Side-chain swaps in a minibinder designed against dCTP deaminase

The target was dCTP deaminase, an enzyme of nucleotide metabolism. The site combined strands bearing mostly hydrophobic side chains with neighbouring loops that contributed prolines and several polar residues.

Target sequence: MGLKADCWIRQKAVEDGMIEPFCEDQIGKGVVSYGLSSYGYDIRVSDEFKIFTNVNAEVVDPKHFDERNVVDFKGDVCIVPPNSFALARTVEYFRIPRNVLAICVGKSTYARCGIIVNVTPFEPEFEGHITIEISNTTPLPAKIYANEGIAQVLFFEGDEDCEVSYKDKRGKYQHQRGITLPKIL

Starting sequence of the 64-residue minibinder: SPDDLVTDDELRAMARSAIANGMIVADRLFAEQMLEYYGDRKLNVGQRRYLMHIVRRFERRMAQ

The predicted pose of the binder on its target:
Amino acid sequence: MGLKADCWIRQKAVEDGMIEPFCEDQIGKGVVSYGLSSYGYDIRVSDEFKIFTNVNAEVVDPKHFDERNVVDFKGDVCIVPPNSFALARTVEYFRIPRNVLAICVGKSTYARCGIIVNVTPFEPEFEGHITIEISNTTPLPAKIYANEGIAQVLFFEGDEDCEVSYKDKRGKYQHQRGITLPKIL
Amino acid sequence: SPDDLVTDDELRAMARSAIANGMIVADRLFAEQMLEYYGDRKLNVGQRRYLMHIVRRFERRMAQ
């Protein structure tokens, strides 16, 4: 019970498809590193981005999201404008076991540059690609490197099975393949 | 709006001109990225709006 190590992560990825594709090695030469680590897994950001701009907007309202201010981009390097936000998704498709909660921490390579990476928790039995939230807090444009490391996932096995999983409550992002804009329903 | 009458090809030409004539770095990098990866493809609403916005920002700066 508790924080799971590389052996458990490898077994769940290989036998149960918890992480697909799974990279057993730590790959770091010439890239922002990704792959299996001692007590976590470094995930990659895909090449698809939704960049939020402030054009024709006075306020950000999560209850009344205005899609007109979203710039879709696909490519090997995404430029996130100064003081701007982007959504992306993981390269990896996840299948979270019922007794597991996963959390993410943005990689220090980006954090030390003023680029804040957030991922909300992976709930038990969630299945899909994970949405990545990227904030450029600097007055300079930021480069985000597609198909390279972006965040580290930590897996926690609970002492007891949950009564209601993400799958049971039919979570609004279940089986997510692309980048989903904010939902209220 | 008057910007809605600008075609995608006209907008791309305006962006290339702005890049060549001293568009600020942040806007230039974004514009170059858009022009390189999307070529002559139809721009969606979000792409058009932001690309027009940074072109108009360049034009206002040059008019000062």
């Amino acid at each position: 019970m508790g924080l799971k190590a590389d052996c458990w992560i490898r077994q769940k990825a290989v036998e149960d498809g918890m992480i697909e594709p799974f990279c057993e090695d730590q790959i770091g030469k010439g890239v922002v590193s990704y792959g299996l680590s001692s007590y976590g897994y470094d995930i990659r950001v895909s090449d698809e981005f939704k960049i939020f701009t402030n054009v024709n907007a006075e306020v950000v309202d999560p209850k009344h999201f205005d899609e007109r201010n979203v710039v879709d981009f696909k490519g090997d390097v995404c430029i996130v404008p100064p003081n701007s936000f982007a959504l992306a998704r993981t390269v990896e498709y996840f299948r979270i076991p019922r007794n597991v909660l996963a959390i993410c921490v943005g990689k220090s390579t980006y954090a030390r540059c003023g680029i804040i990476v957030n991922v909300t928790p992976f709930e038990p039995e969630f299945e899909g690609h994970i949405t990545i939230e990227i904030s450029n807090t600097t007055p300079l444009p930021a480069k985000i490197y597609a198909n390279e490391g972006i965040a580290q996932v930590l897996f926690f096995e609970g002492d007891e099975d949950c009564e209601v999983s993400y799958k049971d409550k039919r979570g609004k992002y279940q089986h997510q393949r692309g980048i989903t804009l904010p939902k209220i329903l | 709006s008057p910007d809605d009458l600008v075609t995608d090809d006209e907008l791309r030409a305006m962006a290339r001109s702005a890049i060549a004539n001293g568009m600020i770095v942040a806007d230039r990098l974004f514009a170059e990225q858009m022009l390189e990866y999307y070529g002559d493809r139809k721009l969606n609403v979000g792409q058009r709006r932001y690309l027009m916005h940074i072109v108009r920002r360049f034009e206002r700066r040059m008019a000062q």

The binder's second helix lay across the target's I51, V71, F73 and I79 and reached its P81, P82 and P141. The following loop met the target's D72, and the third helix met its T53, V55 and R68. Each candidate carried one or two swaps in the binder, made on the best design so far and compared with it. All structures and effects on binding described here came from computation rather than measurement.

The first candidate, H53F, replaced a third-helix histidine resting against the target's V55. Predicted binding was about the same, and the swap was not kept. Phenylalanine also touched V55, and the binder's R49 gained a hydrogen bond to the target's N69. Either ring seemed able to cover the valine.

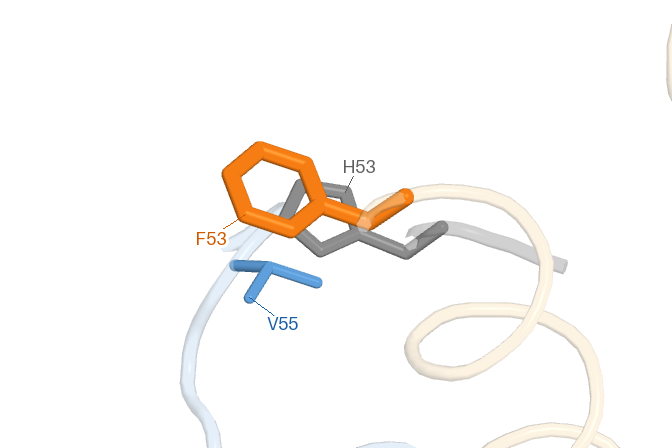
H53F beside the target's V55, with the old side chain in gray, the new one in orange and the target in blue. The close-ups each come from a single predicted structure, whose polar contacts are dashed; the text counts only contacts that most of the models share.

A26G removed a methyl group that touched the target's P82 and P141 from the second helix. This gave a poorer predicted binder, which could not be placed reliably on the target. Glycine may have both given up the proline contacts and loosened the helix.

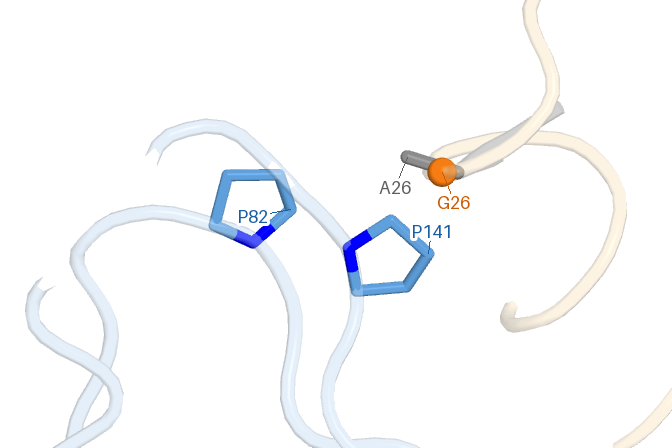
A26G with the target's P82 and P141.

Further along that helix, Q33W exchanged a glutamine that lay against the target's F73 and I79 and hydrogen-bonded to the I79 backbone. The swap was expected to hurt greatly. No dependable arrangement of the complex emerged, but tryptophan was probably too bulky and unable to reproduce the amide's hydrogen bond.

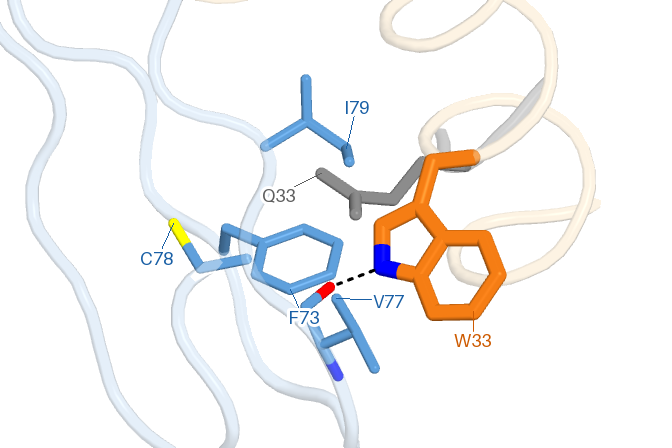
Q33W with the target's F73, V77, C78 and I79.

A26S/L29S put serines in place of the alanine touching the target's P82 and P141 and the leucine touching its I79 and P141. The candidate was a poorer predicted binder, and its position on the target was uncertain. Small polar groups plausibly suited this nonpolar patch badly, although the two effects could not be separated.

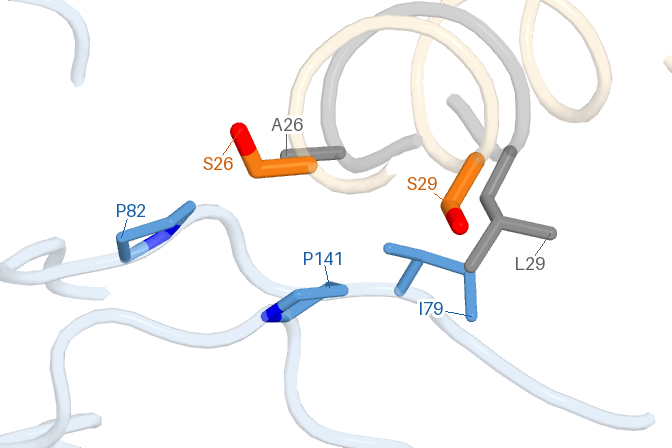
A26S/L29S with the target's I79, P82 and P141.

Y37I changed a second-helix tyrosine that rested on the target's F73 and G75. A far poorer predicted binder resulted, with no trustworthy binding geometry. Isoleucine, shorter and branched close to the backbone, probably could not stand in for a broad ring against F73.

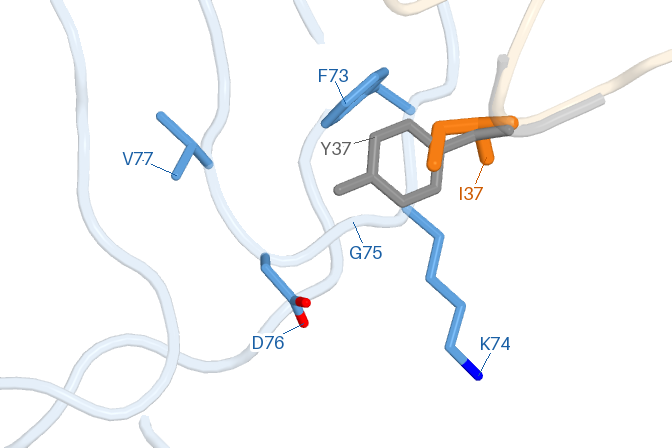
Y37I with the target's F73 through V77.

A26L enlarged the alanine beside the target's P82 and P141. It was expected to hurt, and the starting sequence remained the best design so far. The placement of the binder was unresolved, but the result suggested limited room next to the prolines.

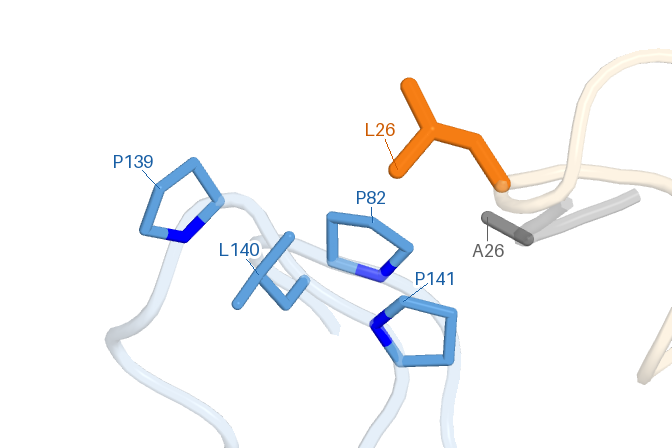
A26L with the target's P82, P139, L140 and P141.

In the binder's loop, N44Q lengthened an asparagine that hydrogen-bonded to the target's D72. This was a better predicted binder and became the best design so far. Glutamine kept the bond, while contact with the target's V71 passed from the binder's Y50 to its Q47. The extra methylene may have let the amide reach D72 while the third helix settled more comfortably.

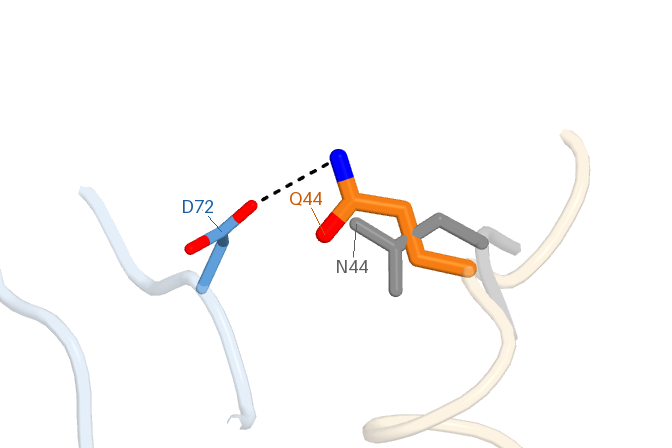
N44Q with the target's D72.

M34V/Q44N shortened a second-helix methionine touching the target's V71 and returned the glutamine bonded to its D72 to asparagine. The pair was expected to hurt. Asparagine still bonded to D72, but valine made no consistent contact with the target. Undoing the previous gain could have accounted for the decline, so the cost of M34V itself was unclear.

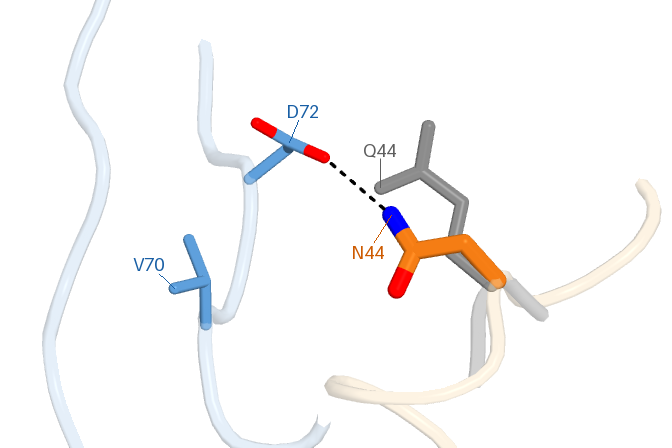
Q44N with the target's V70 and D72.

Q33F placed a phenylalanine where glutamine had touched the target's F73 and I79 and bonded to the I79 backbone. The candidate was a much poorer predicted binder and had no well-defined place on the target. A phenylalanine side chain cannot make that hydrogen bond, and hydrophobic neighbours apparently offered too little in return.

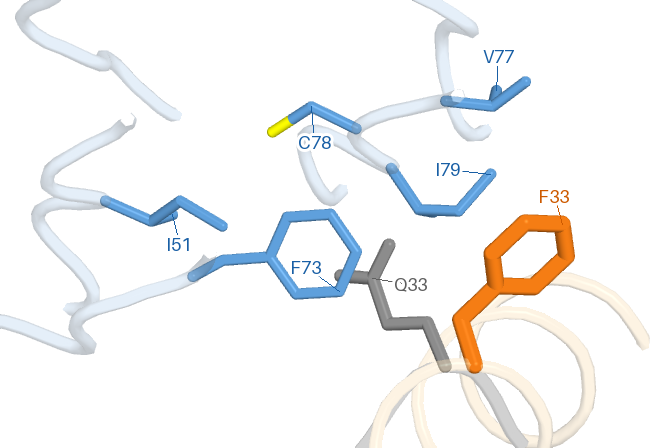
Q33F with the target's I51, F73, V77, C78 and I79.

F30Y added a hydroxyl to a second-helix ring seated among the target's I51, V71 and P81. The swap was expected to hurt. Tyrosine retained only V71, the binder's M34 lost its contact with that valine, and the binder's Y38 lost a hydrogen bond to the target's D72 backbone. The hydroxyl was probably hard to accommodate in this nonpolar cluster and disturbed the helix's seating.

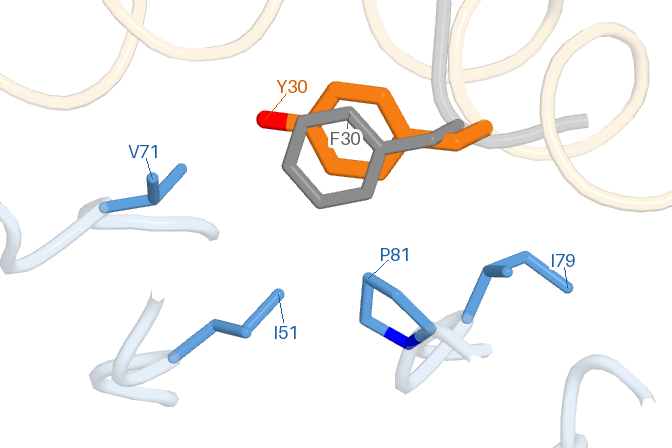
F30Y with the target's I51, V71, I79 and P81.

Y37L substituted leucine for the tyrosine lying against the target's F73, giving a poorer predicted binder. Leucine still reached F73, and the binder's Q33 gained a hydrogen bond to the target's V77 backbone. However, the binder's A26, F30 and M34 lost contact with the target's P141, I51 and V71, respectively. Together with Y37I, this suggested that the ring helped position the whole helix.

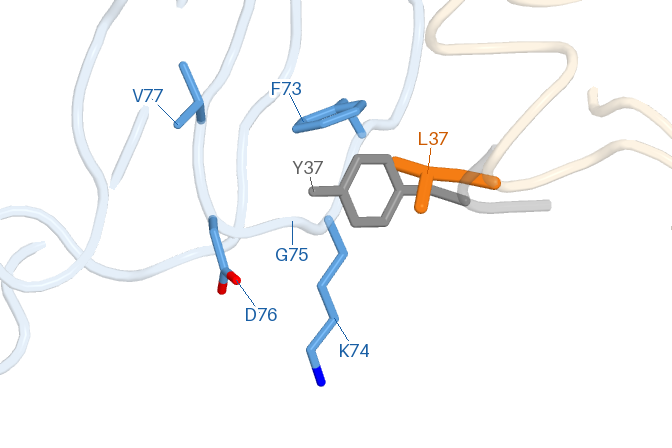
Y37L with the target's F73 through V77.

Q33F/G46I changed both the glutamine engaging the target's F73 and I79 and a third-helix glycine that only grazed its R68, V70 and V71. The combination was expected to hurt severely, and it yielded no reliable model of the complex. Because Q33F alone had fared similarly, little could be learned about isoleucine at position 46.

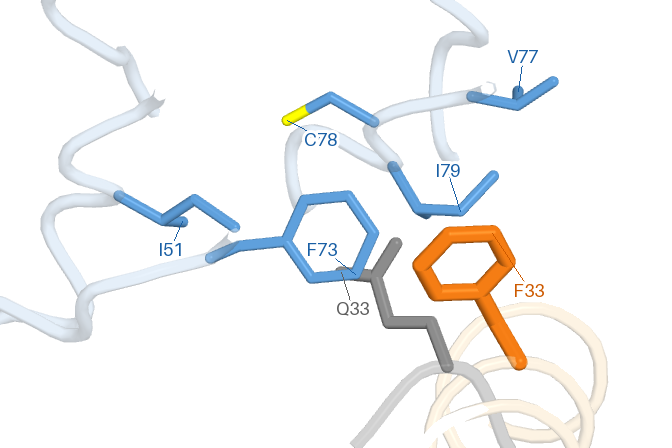
Q33F among the target's I51, F73, V77, C78 and I79.

F30I traded the ring contacting the target's I51, V71 and P81 for a branched aliphatic chain. The result was a poorer predicted binder. Isoleucine touched the target's I79 and P81, while the binder's M34 lost V71 and its Y50 lost P81. Hydrophobicity alone seemed insufficient without phenylalanine's shape and reach.

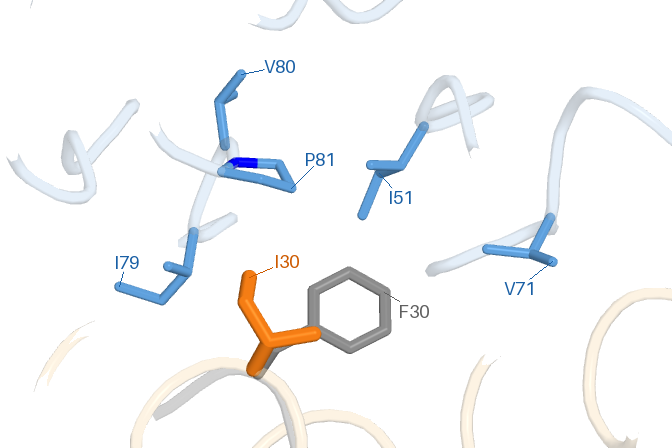
F30I with the target's I51, V71, I79, V80 and P81.

A26V/V45M altered the alanine against the target's P82 and P141 and a third-helix valine against its R68. Predicted binding was essentially unchanged, and neither swap was carried forward. V26 kept only P82, and M45 stayed on R68. The binder's F30, Q33 and Q44 gained contacts with the target's I79, C78 and V71, respectively, while its Q47 lost V71 and its Y50 lost P81. Gains and losses may have cancelled.

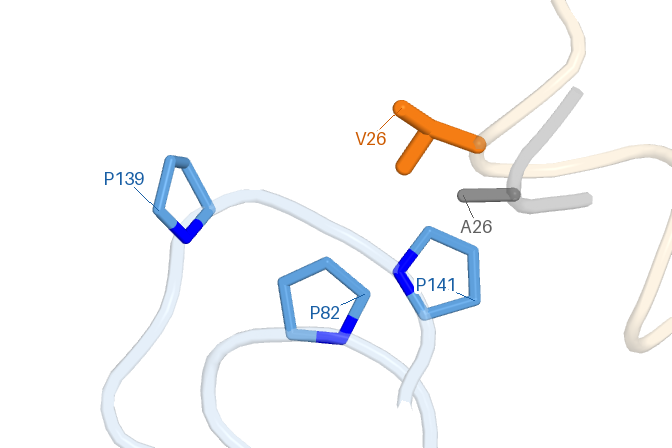
A26V with the target's P82, P139 and P141.

P2D replaced a proline near the binder's amino terminus that had no lasting contact with the target. It was expected neither to help nor to hurt, and was not retained. Aspartate made no lasting contact either, consistent with a position away from the interface.

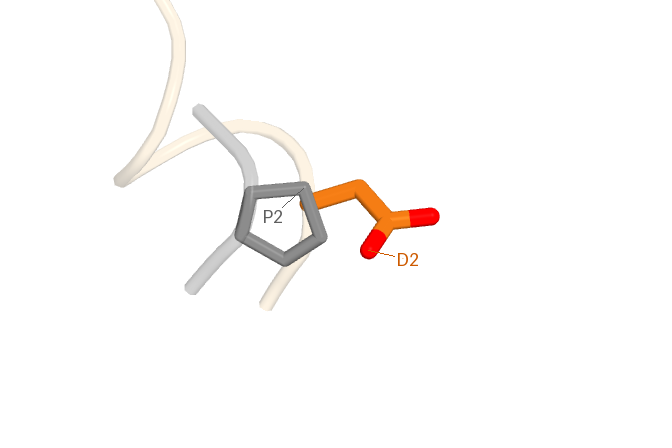
P2D, with no target residue near enough to be drawn.

L29V/Q33Y shortened the leucine on the target's I79 and P141 and replaced the glutamine that touched its F73 and bonded to its I79 backbone. This candidate was a far poorer predicted binder, with no clear mode of attachment. The earlier aromatic swaps at position 33 made tyrosine the likelier cause, though valine may have contributed.

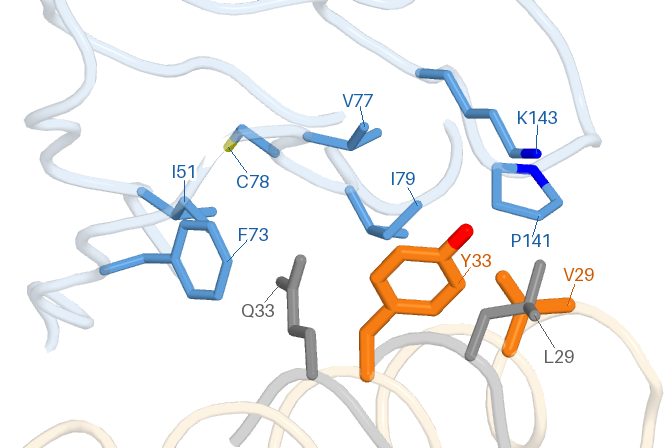
L29V/Q33Y with target residues including F73, I79 and P141.

L43M/Q47L changed a loop leucine without persistent target contact and a third-helix glutamine lying on the target's V71. The pair was expected to help greatly, and the candidate became the best design so far. M43 still made no persistent contact, and L47 stayed on V71. The binder's Q33, M34 and Q44 gained contacts with the target's C78, F73 and V71, respectively, while its A26 lost P141 and its F30 lost V71. Leucine plausibly matched the nonpolar valine better than an amide had, but neither swap was tried alone.

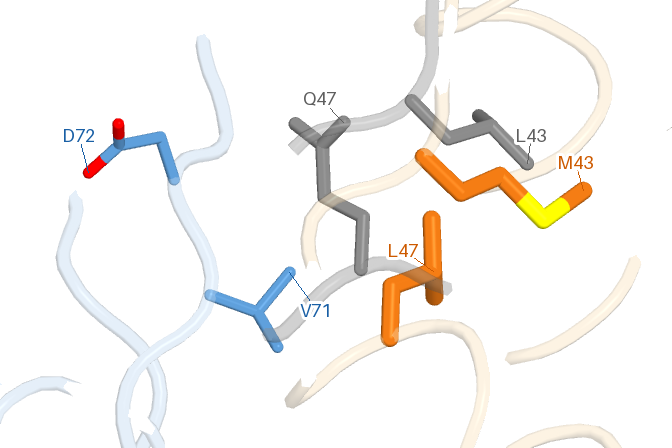
L43M/Q47L with the target's V71 and D72.

L47Y/Y50W enlarged the leucine on the target's V71 and the third-helix tyrosine on its T53, V55 and P81. It gave a poorer predicted binder and was set aside. Y47 kept V71, and W50 kept T53 and V55 but not P81. The binder's Q44 gained a hydrogen bond to the target's V70 backbone, but bonds from the binder's Y38 to the target's D72 backbone and from the binder's G46 backbone to T53 disappeared. One or both larger rings may have prevented a close approach.

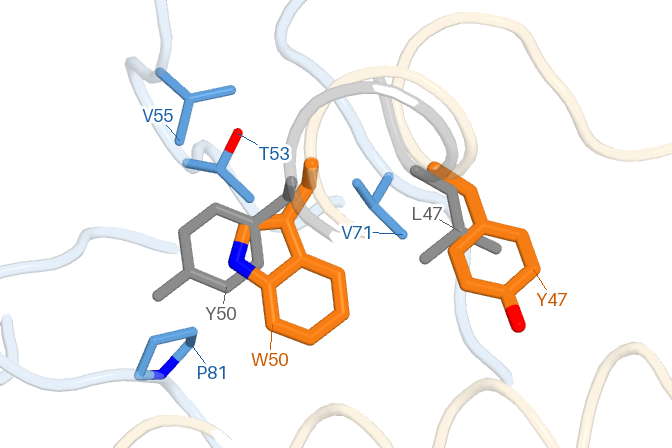
L47Y/Y50W with the target's T53, V55, V71 and P81.

The best design overall carried L43M/N44Q/Q47L. It was a far better predicted binder than the starting design, and its interface was modelled with confidence.

Its sequence was: SPDDLVTDDELRAMARSAIANGMIVADRLFAEQMLEYYGDRKMQVGLRRYLMHIVRRFERRMAQ

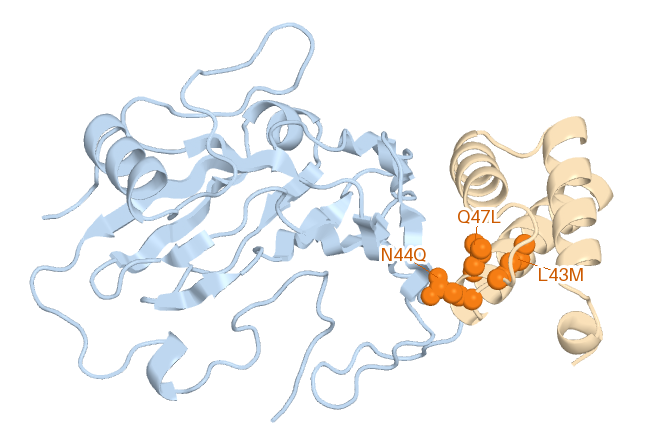
The whole final complex, with the target in pale blue, the binder in pale orange and side chains that differ from the start as orange spheres.

On the binder's second helix, the predictions favored phenylalanine at 30 against the target's I51 and P81, glutamine at 33 bonded to its I79 backbone, and tyrosine at 37 against its F73. Position 26 suited a small nonpolar residue, with alanine retained and valine tolerated in a paired swap. The binder's L29 and M34 added hydrophobic contact, although neither was varied alone.

Beyond that helix, they favored glutamine over asparagine at 44, bonding to the target's D72, and leucine at 47 on its V71, accompanied by methionine at 43. The binder's Y50 covered the target's T53, V55 and P81, while the binder's Y38 and G46 supplied hydrogen bonds that appeared worth preserving. Position 53 accepted histidine or phenylalanine. The predictions argued most consistently against aromatic rings at 33, and also against isoleucine or leucine at 37, tyrosine or isoleucine at 30, glycine or leucine at 26, paired serines at 26 and 29, and enlarging 47 and 50 together.